Designing an antibody against Legionella ribonuclease H

The surface this antibody covers on ribonuclease H from Legionella pneumophila has two parts. One is a helix near the end of the chain, where leucines sit among acidic residues. Beside it, a polar loop joins two strands. Every structure and every effect on binding described here is a computer prediction, not a measurement.

Target sequence: MKVEIYTDGACKGNPGPGGWGVLLRYNGREKTLHGGEAQTTNNRMELMAAIKGLEALKRPCEVDLYTDSQYLQQGMKEWIKTWKRNGWRNSKKELVKNAELWKSLDNLASIHNIHWHWVKGHSGHLENDLVDALANLGIEELS

Starting antibody variable domains: VH: QVQLQESGPGLVKPSETLSLTCTVSGFSMSGAAWHWVRQAPGKGLEWLGVINSGGNTTYNTPFTSRLTISVDTSKNQFSLKLSSVTAADTAVYYCARLRVGLYDHWGQGTLVTVSS VL: EIVLTQSPDFQSVTPKEKVTITCRASQSIGLLLHWYQQKPDQSPKLLIKHAKTLASGIPSRFSGSGSGTDFTLTINSLEAEDAATYYCQQDQDGITTFGQGTKLEIK

Backbone model:
């Protein structure tokens, strides 16, 4: 079962009001999700978008996940291996930022077969335009 | 650059079948949805139907008994056949590509007149 | 079936005026509403995607707003070249509907 997931996060300030947007595509059918948090960061919203997209899947899937977040991509490809070994801690022995979200994402990546695709920001792709608008809608709904 | 071009007869007699082909250039048809839309003179846009890359179709309800849309991916073409035409079927016929719920490319349109 | 109702059907406008065209959906469609401009003897041209996002090459005097059921296309400081018919459109699961169109003419 093969699914495409497009994600984006947005935040006004760091910290500040933020939102996330998701487009899921399966067999020519599309579903959108969005949400917001009053006090958050852009990186947190990027993680939340990926988590919410993957949580919407009812069973294990093969997933093509598209994001313009280098933070998300580097974390999943590089940093997470070390964090799992050392109990999710940085060099100061403190929990890494967004540790709870990273753990959730790691668990979802053990359930689904995820192919990560880094998309250049502002590329003009229709899917990325939509998830950006959804993330901003998530912010707008907070007021 | 994606281009779509409609072709076929501009004049069709009543009760006969209107037949059009859309030729797609600039990319493969796989992974996209391909629509026919028409516009009677002085009237609005009317959606006729869609075919996806797998050959699955959906037709607008008034046309389900008369409309056939087909695809030939080896020729990068999709086509429309509308049977039992009347003067009410006189229109400009457009082919168009739909992605993420919107039409990002349209053909030039071709006028088909139904007249004895 | 999702019905899109535009208002007004026709508007005669003076250059440099602000123009507002509305589209109402019979049920919520989120942001999935798109606007097109059609000049005589031409194919429709995408103006606004996903309610609010300006399409490539479209002048900034055009803008879109709304979500859910109520949507608006705005032309700030109308130009003579903006005389055209404007359509809203949605697609859900391969089923497309269009608004009936709004024709703008220049006085």
């Amino acid at each position: 079962m093969k699914v495409e997931i497009y994600t984006d996060g947005a935040c006004k300030g760091n910290p500040g009001p933020g939102g996330w947007g998701v487009l899921l595509r399966y067999n020519g059918r599309e579903k959108t999700l969005h949400g917001g948090e009053a006090q958050t960061t852009n990186n947190r919203m990027e993680l939340m978008a990926a988590i919410k997209g993957l949580e919407a899947l009812k069973r294990p899937c093969e997933v093509d996940l598209y994001t313009d977040s280098q933070y998300l991509q580097q974390g999943m490809k590089e940093w997470i291996k070390t964090w799992k070994r050392n109990g999710w801690r940085n060099s100061k022995k403190e929990l890494v930022k967004n540790a709870e979200l990273w753990k959730s994402l790691d668990n979802l990546a053990s359930i689904h077969n995820i192919h990560w695709h880094w998309v250049k920001g502002h590329s003009g792709h229709l899917e990325n335009d939509l998830v950006d608008a959804l993330a901003n809608l998530g912010i707008e709904e907070l007021s | 650059q994606v281009q779509l071009q409609e072709s076929g007869p501009g004049l069709v007699k009543p009760s006969e079948t209107l037949s059009l082909t859309c030729t797609v250039s600039g990319f493969s048809m796989s992974g996209a949805a391909w629509h026919w839309v028409r516009q009677a003179p002085g009237k609005g846009l009317e959606w006729l139907g869609v075919i996806n890359s797998g050959g699955n179709t959906t037709y607008n309800t008034p046309f389900t008994s008369r409309l056939t849309i087909s695809v030939d991916t080896s020729k990068n073409q999709f086509s429309l056949k509308l049977s039992s035409v009347t003067a009410a079927d006189t229109a400009v016929y457009y082919c168009a590509r739909l992605r993420v719920g919107l039409y990002d490319h349209w053909g030039q349109g071709t006028l088909v007149t139904v007249s004895s | 079936e999702i019905v899109l109702t535009q208002s007004p059907d026709f508007q005669s406008v003076t250059p440099k005026e602000k123009v507002t065209i509305t589209c109402r959906a019979s049920q919520s469609i989120g942001l999935l509403l798109h606007w097109y401009q059609q000049k005589p003897d031409q194919s429709p041209k995408l103006l606004i995607k996903h309610a609010k996002t300006l399409a490539s090459g479209i002048p900034s005097r055009f803008s879109g707003s709304g979500s859910g059921t109520d949507f608006t296309l705005t032309i700030n400081s109308l130009e003579a070249e903006d005389a055209a018919t404007y359509y809203c459109q949605q697609d859900q699961d391969g089923i497309t509907t269009f608004g009936q169109g709004t024709k703008l003419e220049i006085k």

Numbering runs sequentially along each chain, not by an antibody scheme. Antibody residues are marked heavy or light, and all others belong to the target.

At the start, heavy R99, V100 and L102 in CDR-H3 gather around target L126, while light L31 lies farther along the helix. Each variant is compared with the reference, the best design so far.

1. What does light L31E do in CDR-L1? It ranks far lower, so the starting design remains the reference. The leucine rests against A133, L134 and L137, whereas glutamate only grazes A133. The antibody shifts, losing the contact of heavy L102 with target L126 and the salt bridge from light K52 to target E140. A charged group is probably costly to bury against this nonpolar patch.

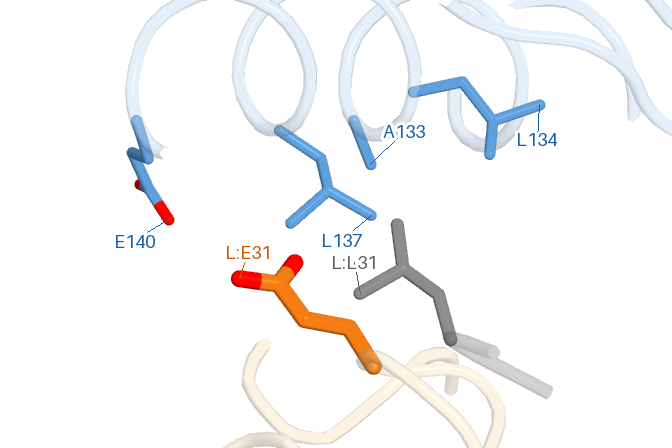
Light L31E near target A133, L134, L137 and E140, with the old side chain gray, the new one orange and target residues blue. Throughout, dashed lines are the polar contacts of just the one model drawn; the text follows the consensus of the predictions, so the two can differ.

2. How does light L31I fare? The modelled interface improves, and this variant becomes the reference. Isoleucine covers the same A133, L134 and L137, but branches closer to the backbone, which may seat it better. Elsewhere, heavy N52 gains a hydrogen bond to the backbone of target N27, and the backbone of heavy V100 gains one to target E30, although light L32 leaves target L130.

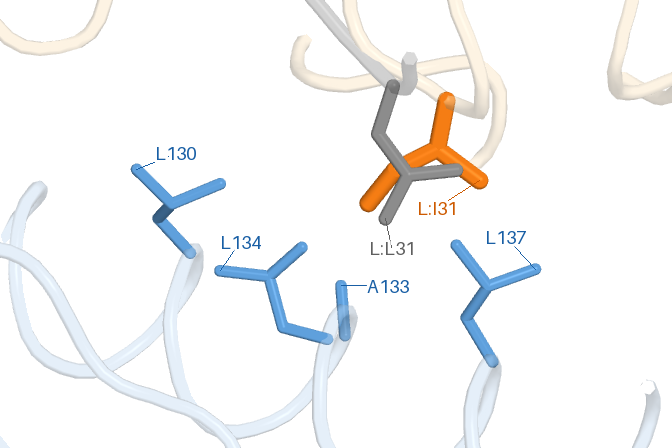
Light L31I beside target L130, A133, L134 and L137.

3. What about heavy G54Q in CDR-H2? The ranking is about the same, and the mutation is not kept. Glycine hardly reaches N27 in the target loop, while glutamine lies against it and forms a hydrogen bond. That bond may simply replace the ones both amides would make with water.

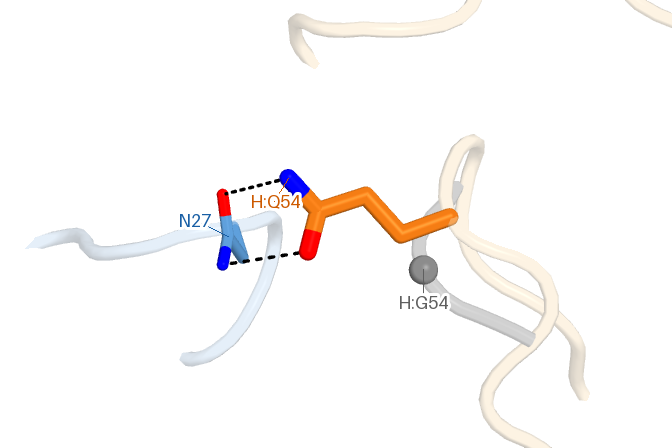
Heavy G54Q beside target N27.

4. What happens with heavy N52K + heavy D104W? The modelled interface deteriorates sharply, and both mutations are dropped. In the reference, the asparagine bonds to the backbone of N27 and the aspartate touches L126. The variant cannot be placed reliably, so its contacts are unknown. Lysine might be repelled by nearby R29, or tryptophan might crowd the helix, but their effects cannot be separated.

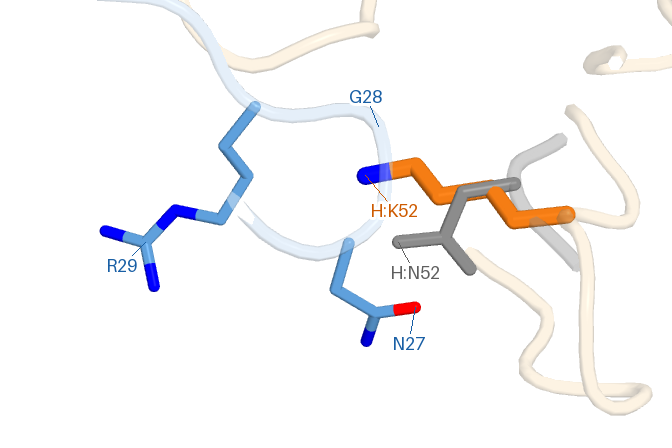
Heavy N52K near target N27, G28 and R29.

5. Where does heavy S53I land? It comes out roughly level, leaving the reference in place. Serine donates or accepts a hydrogen bond at N27, while isoleucine finds no lasting partner. The backbone of heavy G31 picks up a bond to target R25, which may offset the loss.

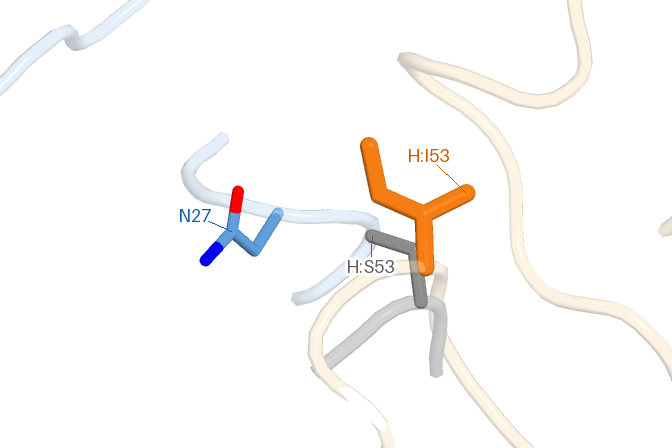
Heavy S53I next to target N27.

6. How does CDR-H3 respond to heavy V100N? This variant ranks far lower and is set aside. Valine nestles against L126, E127 and L130 while its backbone bonds to E30. With asparagine, no dependable binding arrangement emerges. The two side chains are similar in size, so the likely problem is a polar amide between leucines.

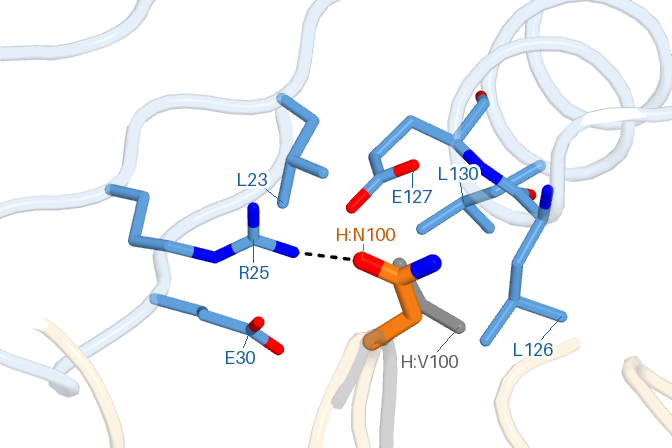
Heavy V100N among target E30, L126, E127 and L130.

7. And heavy V100Y? It too ranks far below the reference, and valine stays. No convincing placement remains to compare with valine's contacts at L126, E127 and L130. Tyrosine offers plenty of nonpolar surface, but its ring is probably too large for the space between helix and strand.

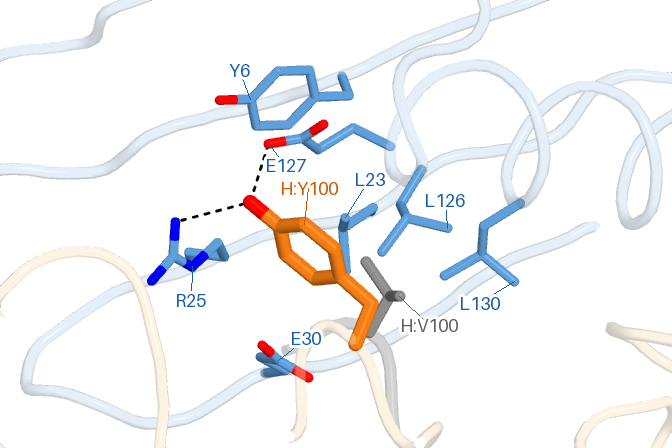
Heavy V100Y with target Y6, L23, R25, E30, L126, E127 and L130.

8. What comes of heavy G101V + heavy L102Y? The modelled interface deteriorates greatly, so neither is retained. In the reference, the glycine backbone bonds to E30 and the leucine leans on L126. The variant's position on the target is uncertain. Valine could restrict the bend of CDR-H3, or tyrosine could fit poorly against the helix, and neither can be blamed alone.

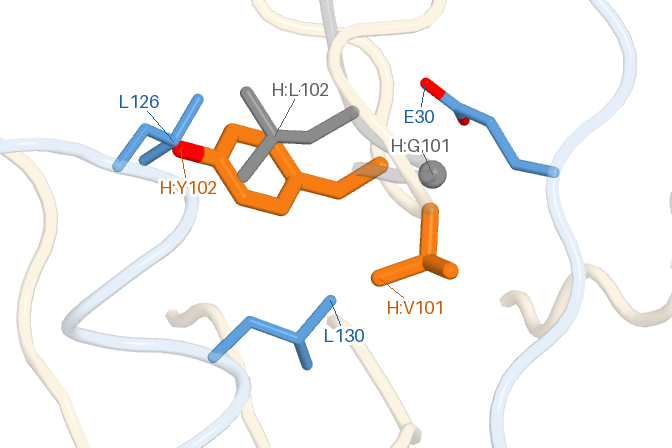
Heavy G101V + heavy L102Y near target E30, L126 and L130.

9. What is the effect of heavy N56D in CDR-H2? The variant ranks higher and becomes the reference. Neither asparagine nor aspartate touches the target consistently, and light I31 loses its contact with target A133, so the contacts do not explain the gain. Longer-range attraction to R29 is one possibility.

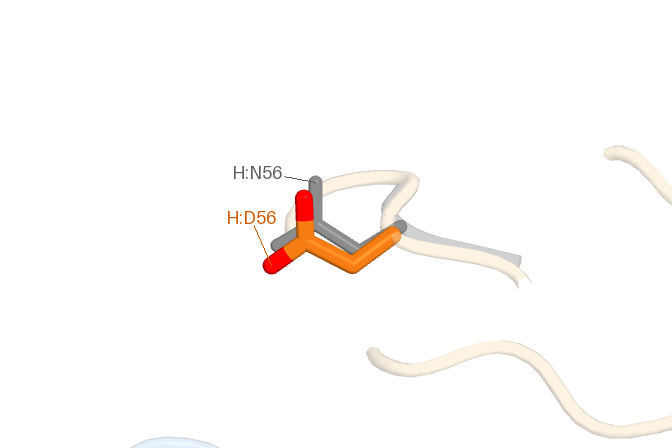
Heavy N56D, with no target residue close enough to be drawn.

10. How does heavy N52D + heavy G101M compare? The modelled interface improves, and both mutations are carried forward. Aspartate trades asparagine's bond to the N27 backbone for a salt bridge with R29, and lies against both residues. Methionine preserves glycine's backbone bond to E30 and adds contact with E30 and K31. The backbones of heavy S53 and heavy D56 also gain bonds to the target loop. Charge pairing and fuller coverage of the strand could both help, though their shares are unknown.

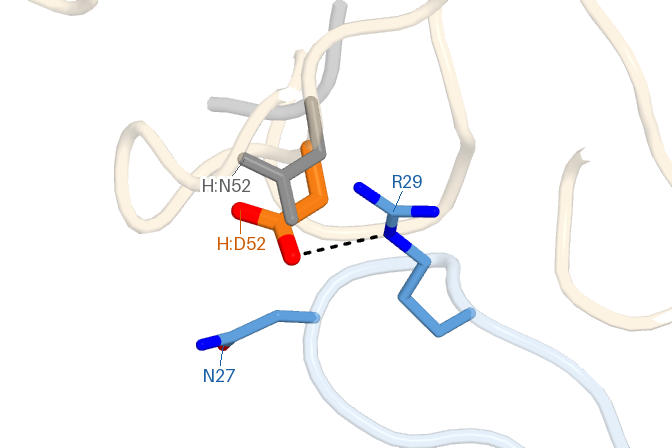
Heavy N52D beside target N27 and R29.

11. What does heavy V100A bring? It ranks higher, giving a new reference. Alanine gives up valine's contact with E127 but keeps L126, L130 and the backbone bond to E30. Heavy L102 and light I31 regain target L126 and A133 respectively, and light S67 bonds to target E140, while heavy M101 loses target K31. Given the asparagine and tyrosine results, a small nonpolar residue may let the antibody settle more snugly.

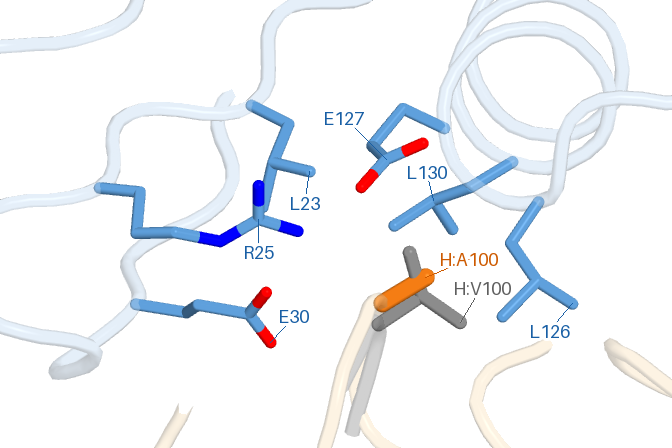
Heavy V100A among target E30, L126, E127 and L130.

12. Where does heavy T58W + light I31F rank? It falls far lower, and the reference stands. Tryptophan touches R29 but loses threonine's hydrogen bond to it, and the backbone bond from heavy D56 to that arginine also disappears. Phenylalanine keeps A133 and L137 but exchanges isoleucine's contact with L134 for E140. Either ring might disturb a close fit, and the pair does not reveal which.

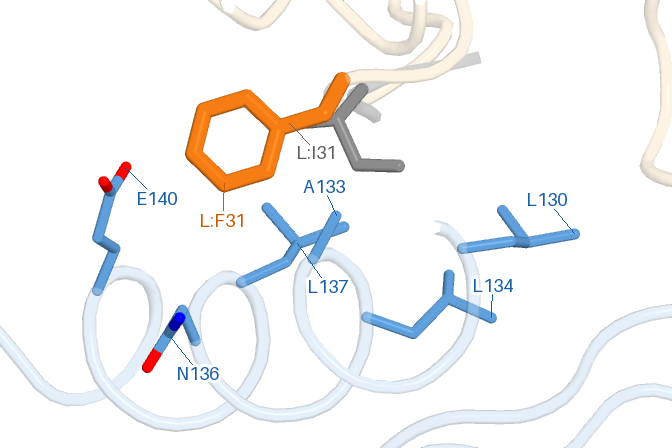
Light I31F alongside target A133, L134, L137 and E140.

13. What follows from heavy M101K + light G30A? The ranking hardly moves, and neither is adopted. Methionine in the reference lies along E30 and T32. Lysine loses T32, keeps the E30 contacts and adds a hydrogen bond to that residue's backbone. In CDR-L1, glycine only skims L137, and alanine only skims H34 and L137. The changes may be individually minor or may cancel.

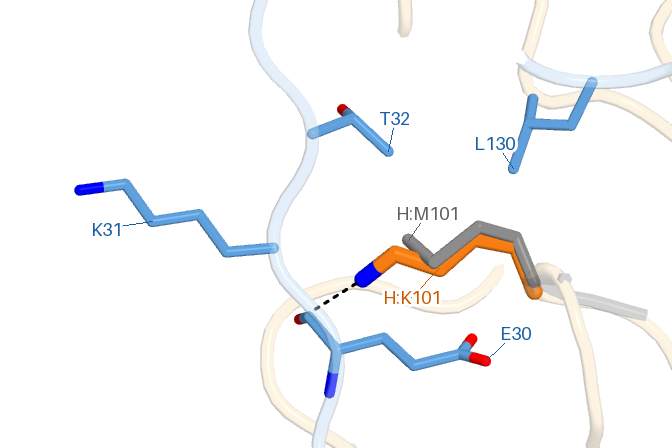
Heavy M101K near target E30, K31, T32 and L130.

14. How does heavy D52S + heavy L102F turn out? The modelled interface deteriorates, and the reference is unchanged. Serine still touches N27 and R29 but cannot make aspartate's salt bridge. Phenylalanine meets L126 as leucine does, although light K49 loses its contact there. The missing charge pair is a plausible cause, but the larger ring may contribute too.

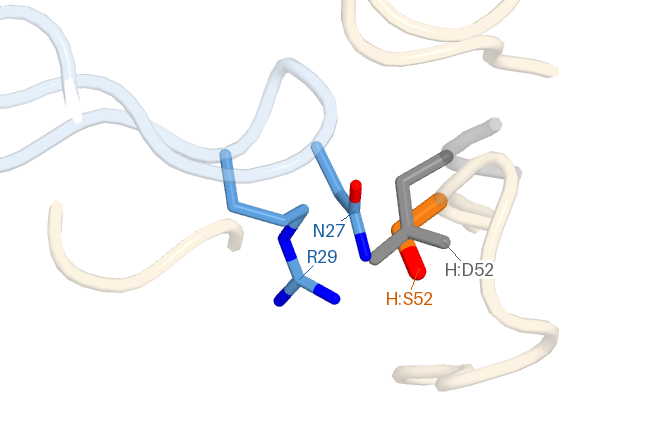
Heavy D52S beside target N27 and R29.

The best design is variant 11, which carries light L31I + heavy N52D + heavy N56D + heavy V100A + heavy G101M. It ranks far higher than the start, and its interface is predicted with confidence.

Final sequences: VH: QVQLQESGPGLVKPSETLSLTCTVSGFSMSGAAWHWVRQAPGKGLEWLGVIDSGGDTTYNTPFTSRLTISVDTSKNQFSLKLSSVTAADTAVYYCARLRAMLYDHWGQGTLVTVSS VL: EIVLTQSPDFQSVTPKEKVTITCRASQSIGILLHWYQQKPDQSPKLLIKHAKTLASGIPSRFSGSGSGTDFTLTINSLEAEDAATYYCQQDQDGITTFGQGTKLEIK

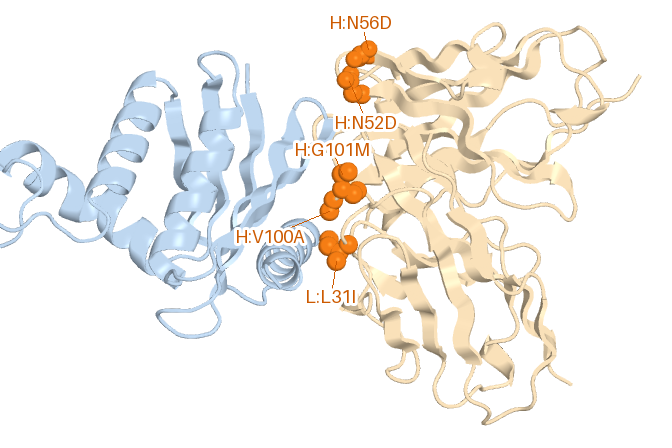
The final complex, with the target pale blue, the antibody pale orange and side chains that differ from the start as orange spheres.

So what does this target want from a binder? Along the helix, the predictions favor nonpolar side chains of modest size. Isoleucine at light 31 covers target A133, L134 and L137. Alanine at heavy 100 fits against target L126 and L130, supported by leucine at heavy 102. Around them, heavy R99 and light K49 form salt bridges with target E127 and D129 respectively.

At the loop, they favor an acidic CDR-H2, with aspartates at heavy 52 and 56 and threonine at heavy 58 gathered around target R29. Along the strand, the backbones of heavy 100 and 101 bond to target E30, and a long, flexible side chain such as methionine appears to suit heavy 101.

The clearest things to avoid for predicted binding are a negative charge at light 31 and a polar or bulky residue at heavy 100. Every variant that adds an aromatic ring at the interface also ranks lower, although only tyrosine at heavy 100 is tested alone.